Side-chain replacements in a nanobody designed against a Micrococcales Hpt domain

The target is an Hpt domain-containing protein from Micrococcales.

Target sequence: MGARTCWEAMVTTGGDDAAGPDLPDLSGLVEQMGDEALAADIVEVYLDALPERVEALEAARGGVREDTVRVAHSLKSASALVGLGALSARSAALEATAKTPDDTVPGLLEEVLSLTGPAEAGLREWLGAHGRSH

Starting nanobody, numbered sequentially along the chain: QVQLQESGGGLVQPGGSLRLSCAASGFTLSDKFNSWVRQAPGEGREWVSSISEYDDNTYYDDSVKGRFTIARDNVKNTLYLLMDSLKSDDTAVYYCTTLGIDPETGKEMKVWGQGTQVTVSS

Predicted starting complex, target first:
């Protein structure tokens, strides 16, 4: 029997990681920019762009596959920049899966959408802690 | 190695125009997040504008919106900031910076240029 055990599948699925809130890790961005204020400006750019990305993802429900790939790619890259690891990883999975016909794409799309609210809230909380209102 | 080199700064009268250039070497700009940041004397750094790597969206600070245009030439591997209707408040050293992941190493890149002085004199 070469199949993975149930225990190993549970450990390797990352279910515990995916179940937690998508808390931003801004320490990398702050270090890269050398300034918390500049890092906050980039976070605000992300937040300004997020509604359009969410709308595009919602519009991709039942739409052309190429639109799903494009918006997922954008979310993956932007979310990584602002330290949203879970949203970035799930967006990467959606991007990769949507490149070909695959019945799991609708579920992945809804999963990515479900992470955008907590991600936004976490970034706004971080901005508030750093003297910003957005 | 990896480098950003700004040019095109100078002295200009209010209402004038300048084009800043930022030439990248050792890496490709088009798959990275590119920004212009400025610093006036005695002040902190201020974000000015960014261009996204994948959806090509452009973003501007409110103080420059409608006057400044960010652009990227993927053939020349060069980032631009086209500045119109310049005001004395735009006087600063302008830096370009690039954030992203090096596709060959998988590690984060943070690259800053040396800066170019823009002076708007009334």
């Amino acid at each position: 029997m070469g199949a993975r055990t149930c225990w190993e599948a549970m450990v390797t699925t990352g279910g515990d990681d995916a179940a937690g809130p998508d808390l931003p890790d801004l320490s990398g961005l702050v270090e890269q920019m050398g300034d918390e204020a500049l890092a906050a400006d980039i976070v605000e750019v992300y937040l300004d762009a997020l509604p359009e990305r969410v709308e595009a993802l919602e519009a991709a429900r039942g739409g052309v596959r190429e639109d799903t790939v494009r918006v997922a790619h954008s979310l993956k890259s932007a979310s990584a920049l602002v330290g949203l690891g879970a949203l970035s990883a799930r967006s990467a999975a959606l991007e990769a899966t949507a490149k070909t016909p695959d019945d799991t794409v609708p579920g992945l799309l809804e999963e990515v959408l479900s992470l955008t609210g907590p991600a936004e809230a976490g970034l706004r909380e971080w901005l508030g802690a750093h003297g910003r209102s957005h | 190695q990896v480098q950003l080199q700004e040019s095109g700064g100078g002295l200009v009268q209010p209402g004038g125009s300048l084009r800043l250039s930022c030439a990248a070497s050792g890496f490709t700009l088009s798959d990275k997040f590119n920004s212009w940041v400025r610093q006036a004397p005695g002040e902190g750094r201020e974000w000015v504008s960014s261009i996204s790597e994948y959806d090509d969206n452009t973003y501007y600070d409110d103080s420059v919106k409608g006057r400044f245009t960010i652009a990227r030439d993927n053939v020349k591997n060069t980032l631009y900031l086209l500045m119109d209707s310049l005001k004395s408040d735009d006087t600063a050293v302008y830096y370009c910076t690039t954030l992203g992941i090096d596709p060959e190493t998988g590690k984060e890149m943070k690259v800053w240029g040396q800066g170019t002085q823009v002076t708007v004199s009334s």

Nothing here is assayed; all structures and effects on binding are a model's predictions.

(1) The first mutant carries N57->R in the binder's CDR2 and E108->I in CDR3. The starting design cannot be placed reliably on the target, so the old residues' contacts are unknown. Relative to the start, the pair strengthens the predicted association, and both replacements are kept. R57 forms a salt bridge with target E52, and I108 rests against target L29, Q32 and L81. Charge pairing and a better hydrophobic match may both contribute.

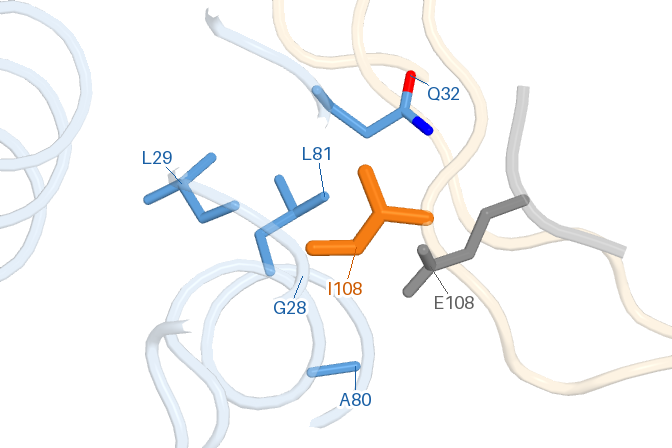
E108->I near target L29, Q32 and L81, with the old side chain gray, the new one orange and target residues blue. Each close-up shows one of several predicted models, with close polar atoms joined by dashes; some don't hold up in repeat predictions, and the text doesn't count them.

(2) L99->F and I108->P alter two CDR3 residues: L99 contacts target M33 and L81, and I108 contacts target L29, Q32 and L81. By the model's reckoning, this mutant binds far more weakly than the best design so far, and it is dropped. No reliable complex emerges. The ring may crowd the hydrophobic patch, or proline may distort the loop.

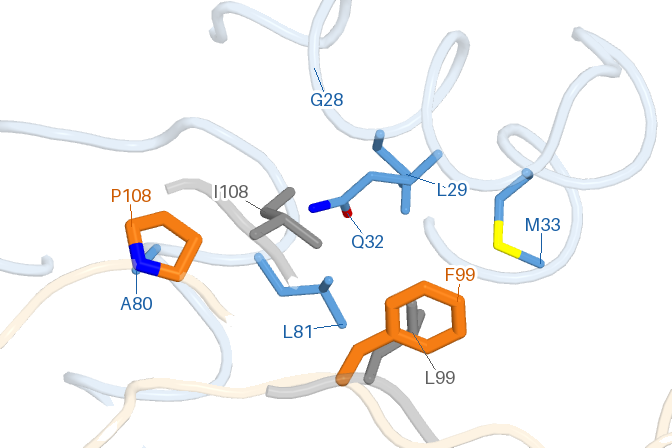
L99->F and I108->P beside target L29, Q32, M33 and L81.

(3) S52->T adds a methyl group to a CDR2 residue that only grazes target R53. Once it is introduced, the modelled interaction strengthens greatly, and T52 is carried forward. Threonine lightly touches target V45 and R53, while binder E53 gains packing against target A78 and binder I108 gains a backbone hydrogen bond to target Q32. With so little direct contact, the branched side chain may act by steadying CDR2.

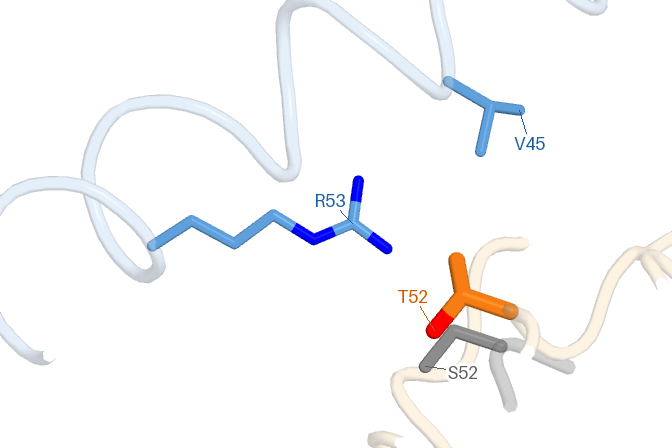
S52->T with target V45 and R53.

(4) T52->W and Y59->E change CDR2, where T52 brushes target V45 and R53 and Y59 lies against target V45, D48 and A49. From what the model says, the pair likely diminishes binding, and it is not kept. W52 reaches target V45, Y46, A49, R53 and A78, but binder E53 loses its packing on target A78, as does binder L99 on target L81. E59 retains target V45 but sits near the like-charged target D48. Crowding or repulsion may outweigh the added contacts.

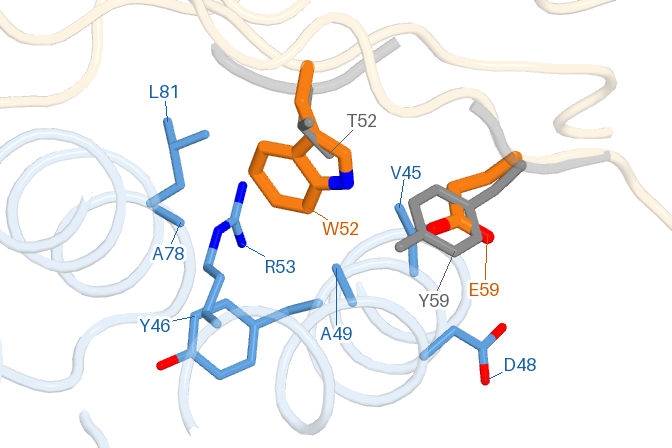
T52->W and Y59->E among target V45, Y46, D48, A49, R53 and A78.

(5) E53->Y replaces a CDR2 glutamate that contacts target S77 and A78 and hydrogen-bonds to the latter's backbone. The predicted verdict is strongly destabilizing for binding, so E53 stays. The model finds no dependable placement for this mutant. Tyrosine may be too bulky for the site, or unable to reproduce glutamate's polar interactions.

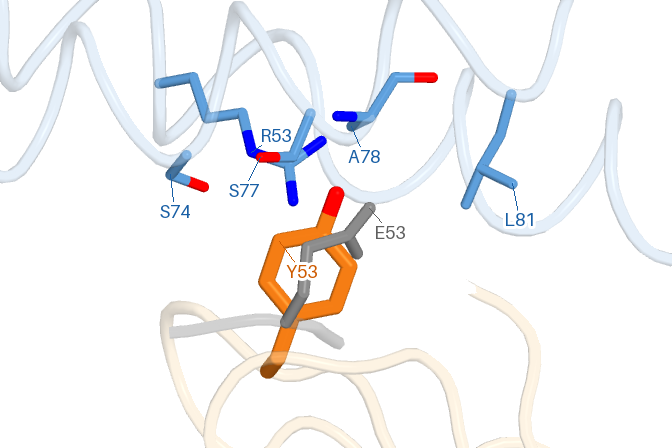
E53->Y near target R53, S74, S77 and A78.

(6) This mutant combines E53->Y with Y59->N, changing the residue at target S77 and A78 and the one at target V45, D48 and A49. Relative to the best design so far, the pair greatly weakens the predicted association and is discarded. The binding geometry is again uncertain. Asparagine does not rescue the tyrosine replacement, and its own effect cannot be separated.

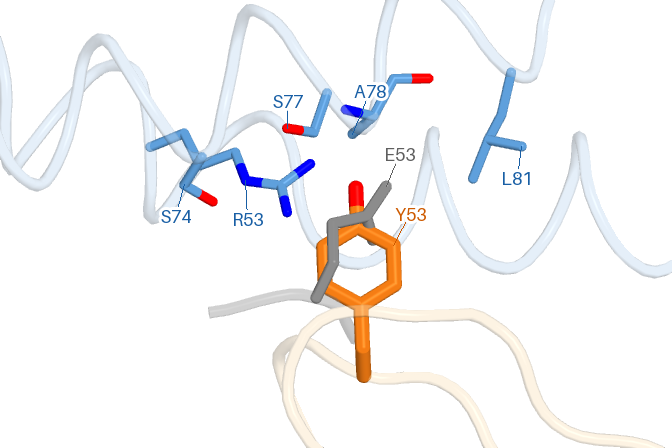
E53->Y in the double mutant, with target R53, S74, S77 and A78.

(7) Y54->S and D55->N affect CDR2 neighbors: Y54 leans on target R70 and H73, and D55 forms a salt bridge with target R53. The model rates this mutant a far weaker binder, and neither replacement is retained. S54 touches and hydrogen-bonds to target S74, while N55 has no persistent partner. The new bond apparently cannot compensate for losing the ring, the charge pair or both.

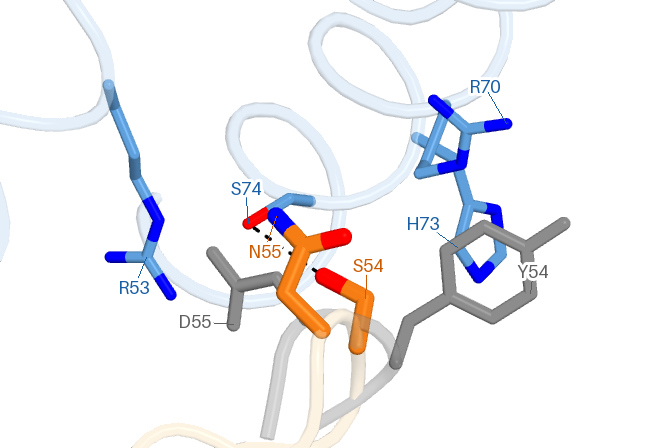
Y54->S and D55->N with target R53, R70, H73 and S74.

(8) R57->N and L99->H replace the arginine paired with target E52, which also lies near the positive target R53, and the leucine against target M33 and L81. With both introduced, the computed interaction weakens sharply, and the mutant is set aside. Its contacts cannot be assigned with confidence. Removing the salt bridge and putting a polar ring on a hydrophobic patch are both plausible costs.

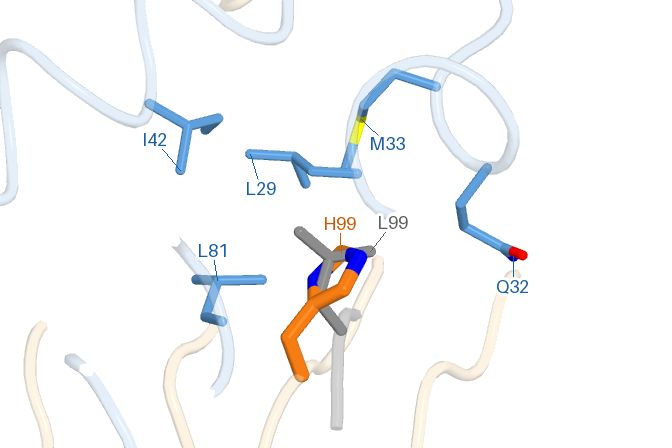
L99->H near target L29, M33, I42 and L81.

(9) M109->L and K110->V lie in CDR3. M109 skims target Q32, while K110 rests on that glutamine and hydrogen-bonds to its backbone. According to the model, the pair likely enhances binding, and both join the best design so far. L109 remains marginal, and V110 contacts target Q32 and bonds to it through its own backbone. Binder L99 gains target L29 and I42, and binder W112 gains target M33, although binder I108 loses its hydrogen bond to target Q32. Closer hydrophobic packing may explain the gain, which cannot be credited to either replacement alone.

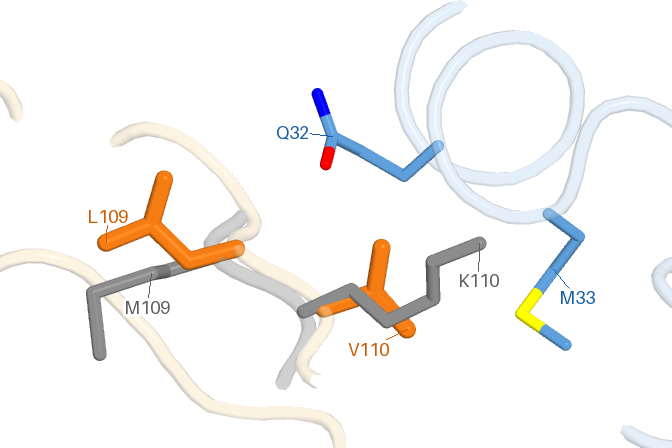
M109->L and K110->V beside target Q32 and M33.

(10) I101->Y enlarges a CDR3 residue that sits against target A80 and L81. The change is predicted to be roughly neutral for binding and is not adopted. Y101 keeps only target A80, binder I108 leaves target G28, and binder V110 loses its hydrogen bond to target Q32. These contacts seem dispensable, or the ring offsets their loss.

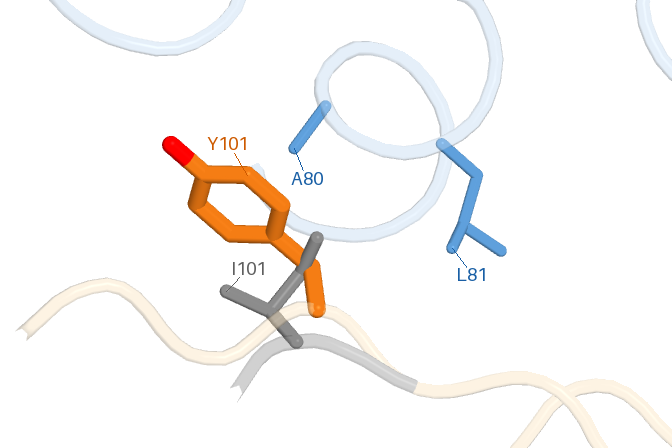
I101->Y with target A80 and L81.

(11) L109->R puts a charge at a position in slight contact with target Q32. Relative to the best design so far, it leaves the predicted association about the same, and L109 remains. Arginine also just reaches target Q32, and binder E53 loses its packing on target A78 without evident cost. Position 109 is probably peripheral enough to accept varied chemistry.

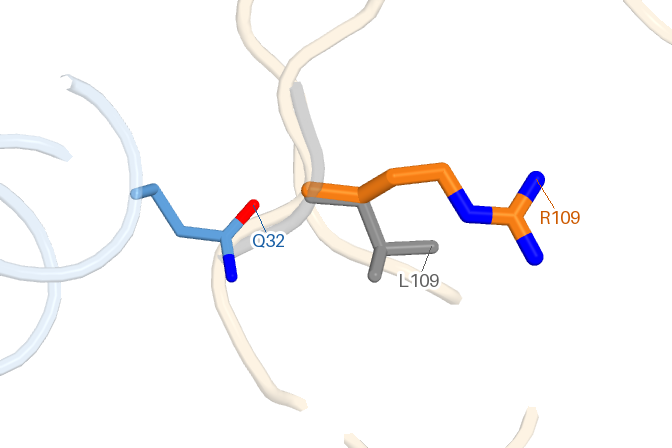
L109->R beside target Q32.

(12) I101->T places a smaller, more polar residue where isoleucine meets target A80 and L81. By the model's reckoning, the mutant binds about as well as the best design so far, which is unchanged. Threonine makes only glancing contact with both partners. Together with the tyrosine result, this suggests that close packing here contributes little.

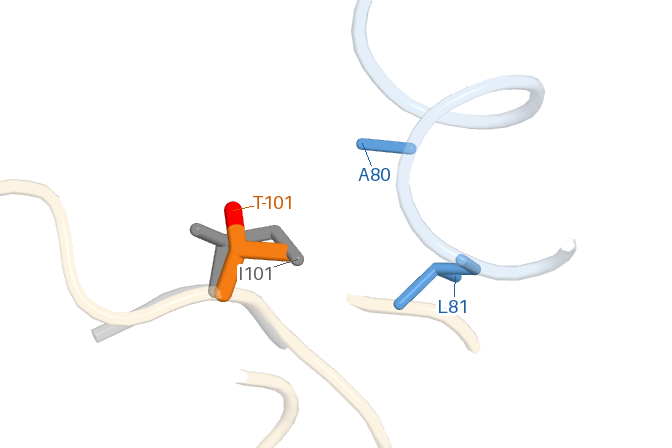
I101->T near target A80 and L81, with the old binder superimposed on the new pose.

(13) T52->Q and Y59->V replace the threonine that brushes target V45 and R53 and the tyrosine covering target V45, D48 and A49. Once they are introduced, the modelled interaction weakens greatly, and both are dropped. Q52 hydrogen-bonds to target R53, and V59 reaches only target V45. Binder R57 gains a salt bridge with target D48, while binder D55 loses its bridge with target R53. Reduced coverage at 59 or a disturbed loop around 52 may be responsible.

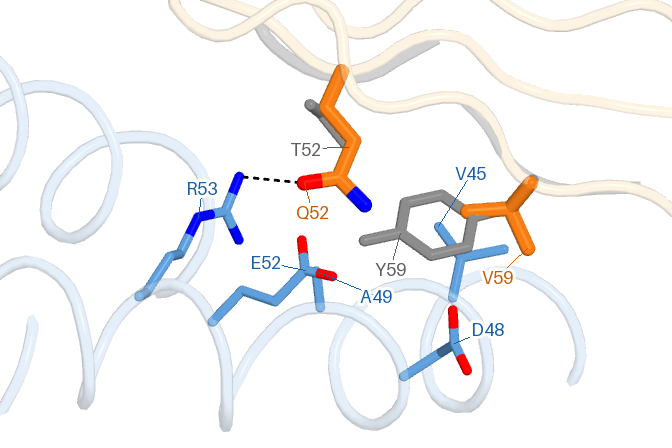
T52->Q and Y59->V with target V45, D48, A49 and R53.

(14) Y54->I exchanges the ring lying against target R70 and H73 for a branched aliphatic group. The model indicates that this likely diminishes binding, so Y54 stays. I54 contacts target R53 and V71 instead, and binder E53 shifts from target S77 and A78 to target R53 and S74. Both isoleucine and the earlier serine give up the tyrosine's partners, suggesting that a flat ring suits the arginine and histidine there.

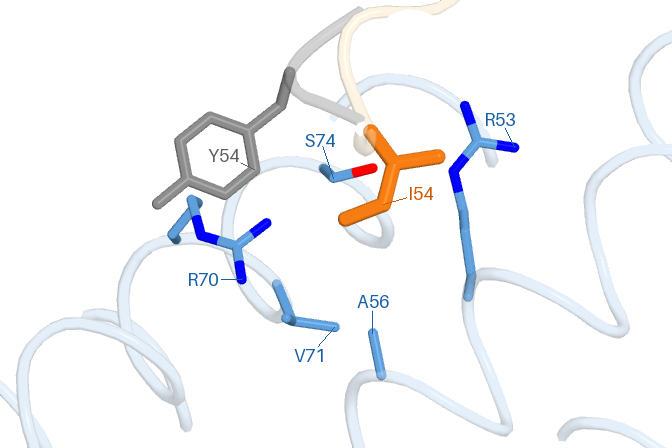
Y54->I near target R53, R70, V71 and S74, with the old binder superimposed on the new pose.

(15) T52->E and R57->H alter the light contact with target V45 and R53 and the salt bridge with target E52, respectively. The predicted verdict is destabilizing for binding, and the pair is not kept. Binder E52 forms a salt bridge with target R53, and H57 touches and hydrogen-bonds to target E52. Binder D55 now lies near that same acidic residue, and binder E53 leaves target S77 and A78. A more negative CDR2 may fit this surface less well, though losing threonine's shape could also matter.

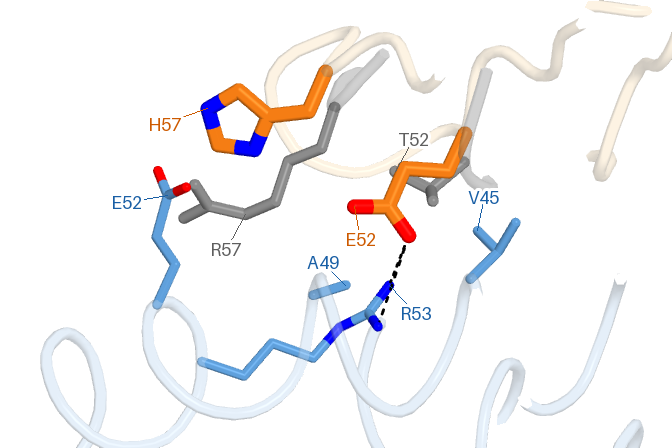
T52->E and R57->H with target V45, A49, E52 and R53.

(16) D55->G removes a side chain that forms a salt bridge with target R53 and contacts target S74. Relative to the best design so far, the predicted association is essentially unaltered, and D55 is retained. Glycine makes no lasting contact, but binder E53 leaves target S77 and A78 to pair with target R53, and binder D31 gains packing and a hydrogen bond with target H73. These contacts may compensate. The result also hints that Y54->S is the larger cost in mutant 7, although asparagine need not behave like glycine.

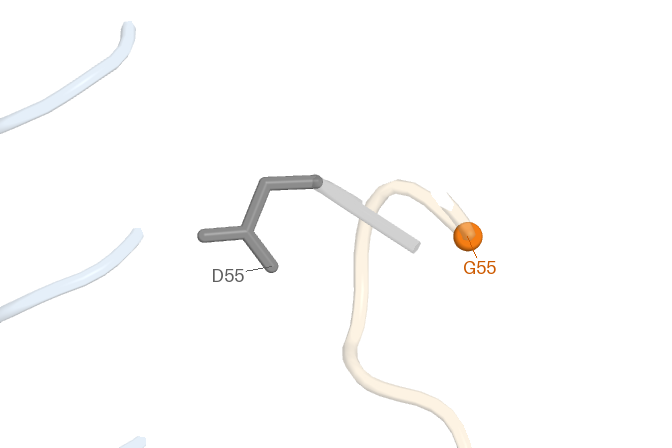
D55->G, with the old binder superimposed on the new pose.

The best design overall is mutant 9, which carries S52->T, N57->R, E108->I, M109->L and K110->V. It is predicted to bind far better than the start, with a confidently modelled interface.

Final sequence: QVQLQESGGGLVQPGGSLRLSCAASGFTLSDKFNSWVRQAPGEGREWVSSITEYDDRTYYDDSVKGRFTIARDNVKNTLYLLMDSLKSDDTAVYYCTTLGIDPETGKILVVWGQGTQVTVSS

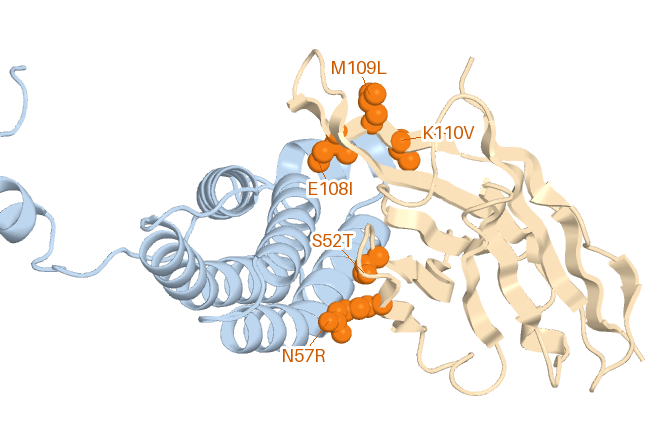
The final complex, with the target pale blue, the binder pale orange and side chains that differ from the start as orange spheres.

The predictions favor a binder that covers target L29, M33, I42 and L81 with aliphatic side chains at 99 and 108, supported by L109 and V110, although these positions are favored on the evidence of paired replacements. Binder F33, V37, W47 and W112, which are never varied, extend this hydrophobic surface to target L38 and V45. In CDR2, single replacements support a small branched threonine at 52, glutamate at 53 and an aromatic ring at 54. Paired ones favor arginine at 57, facing target E52, and tyrosine at 59, spanning target V45, D48 and A49.

Binder positions 101 and 109 appear tolerant, and 55 accepts glycine. The predictions disfavor tyrosine at 53 and loss of the ring at 54, as well as combinations that enlarge 52, shrink or acidify 59, remove the charge at 57, or put a ring at 99 or proline at 108.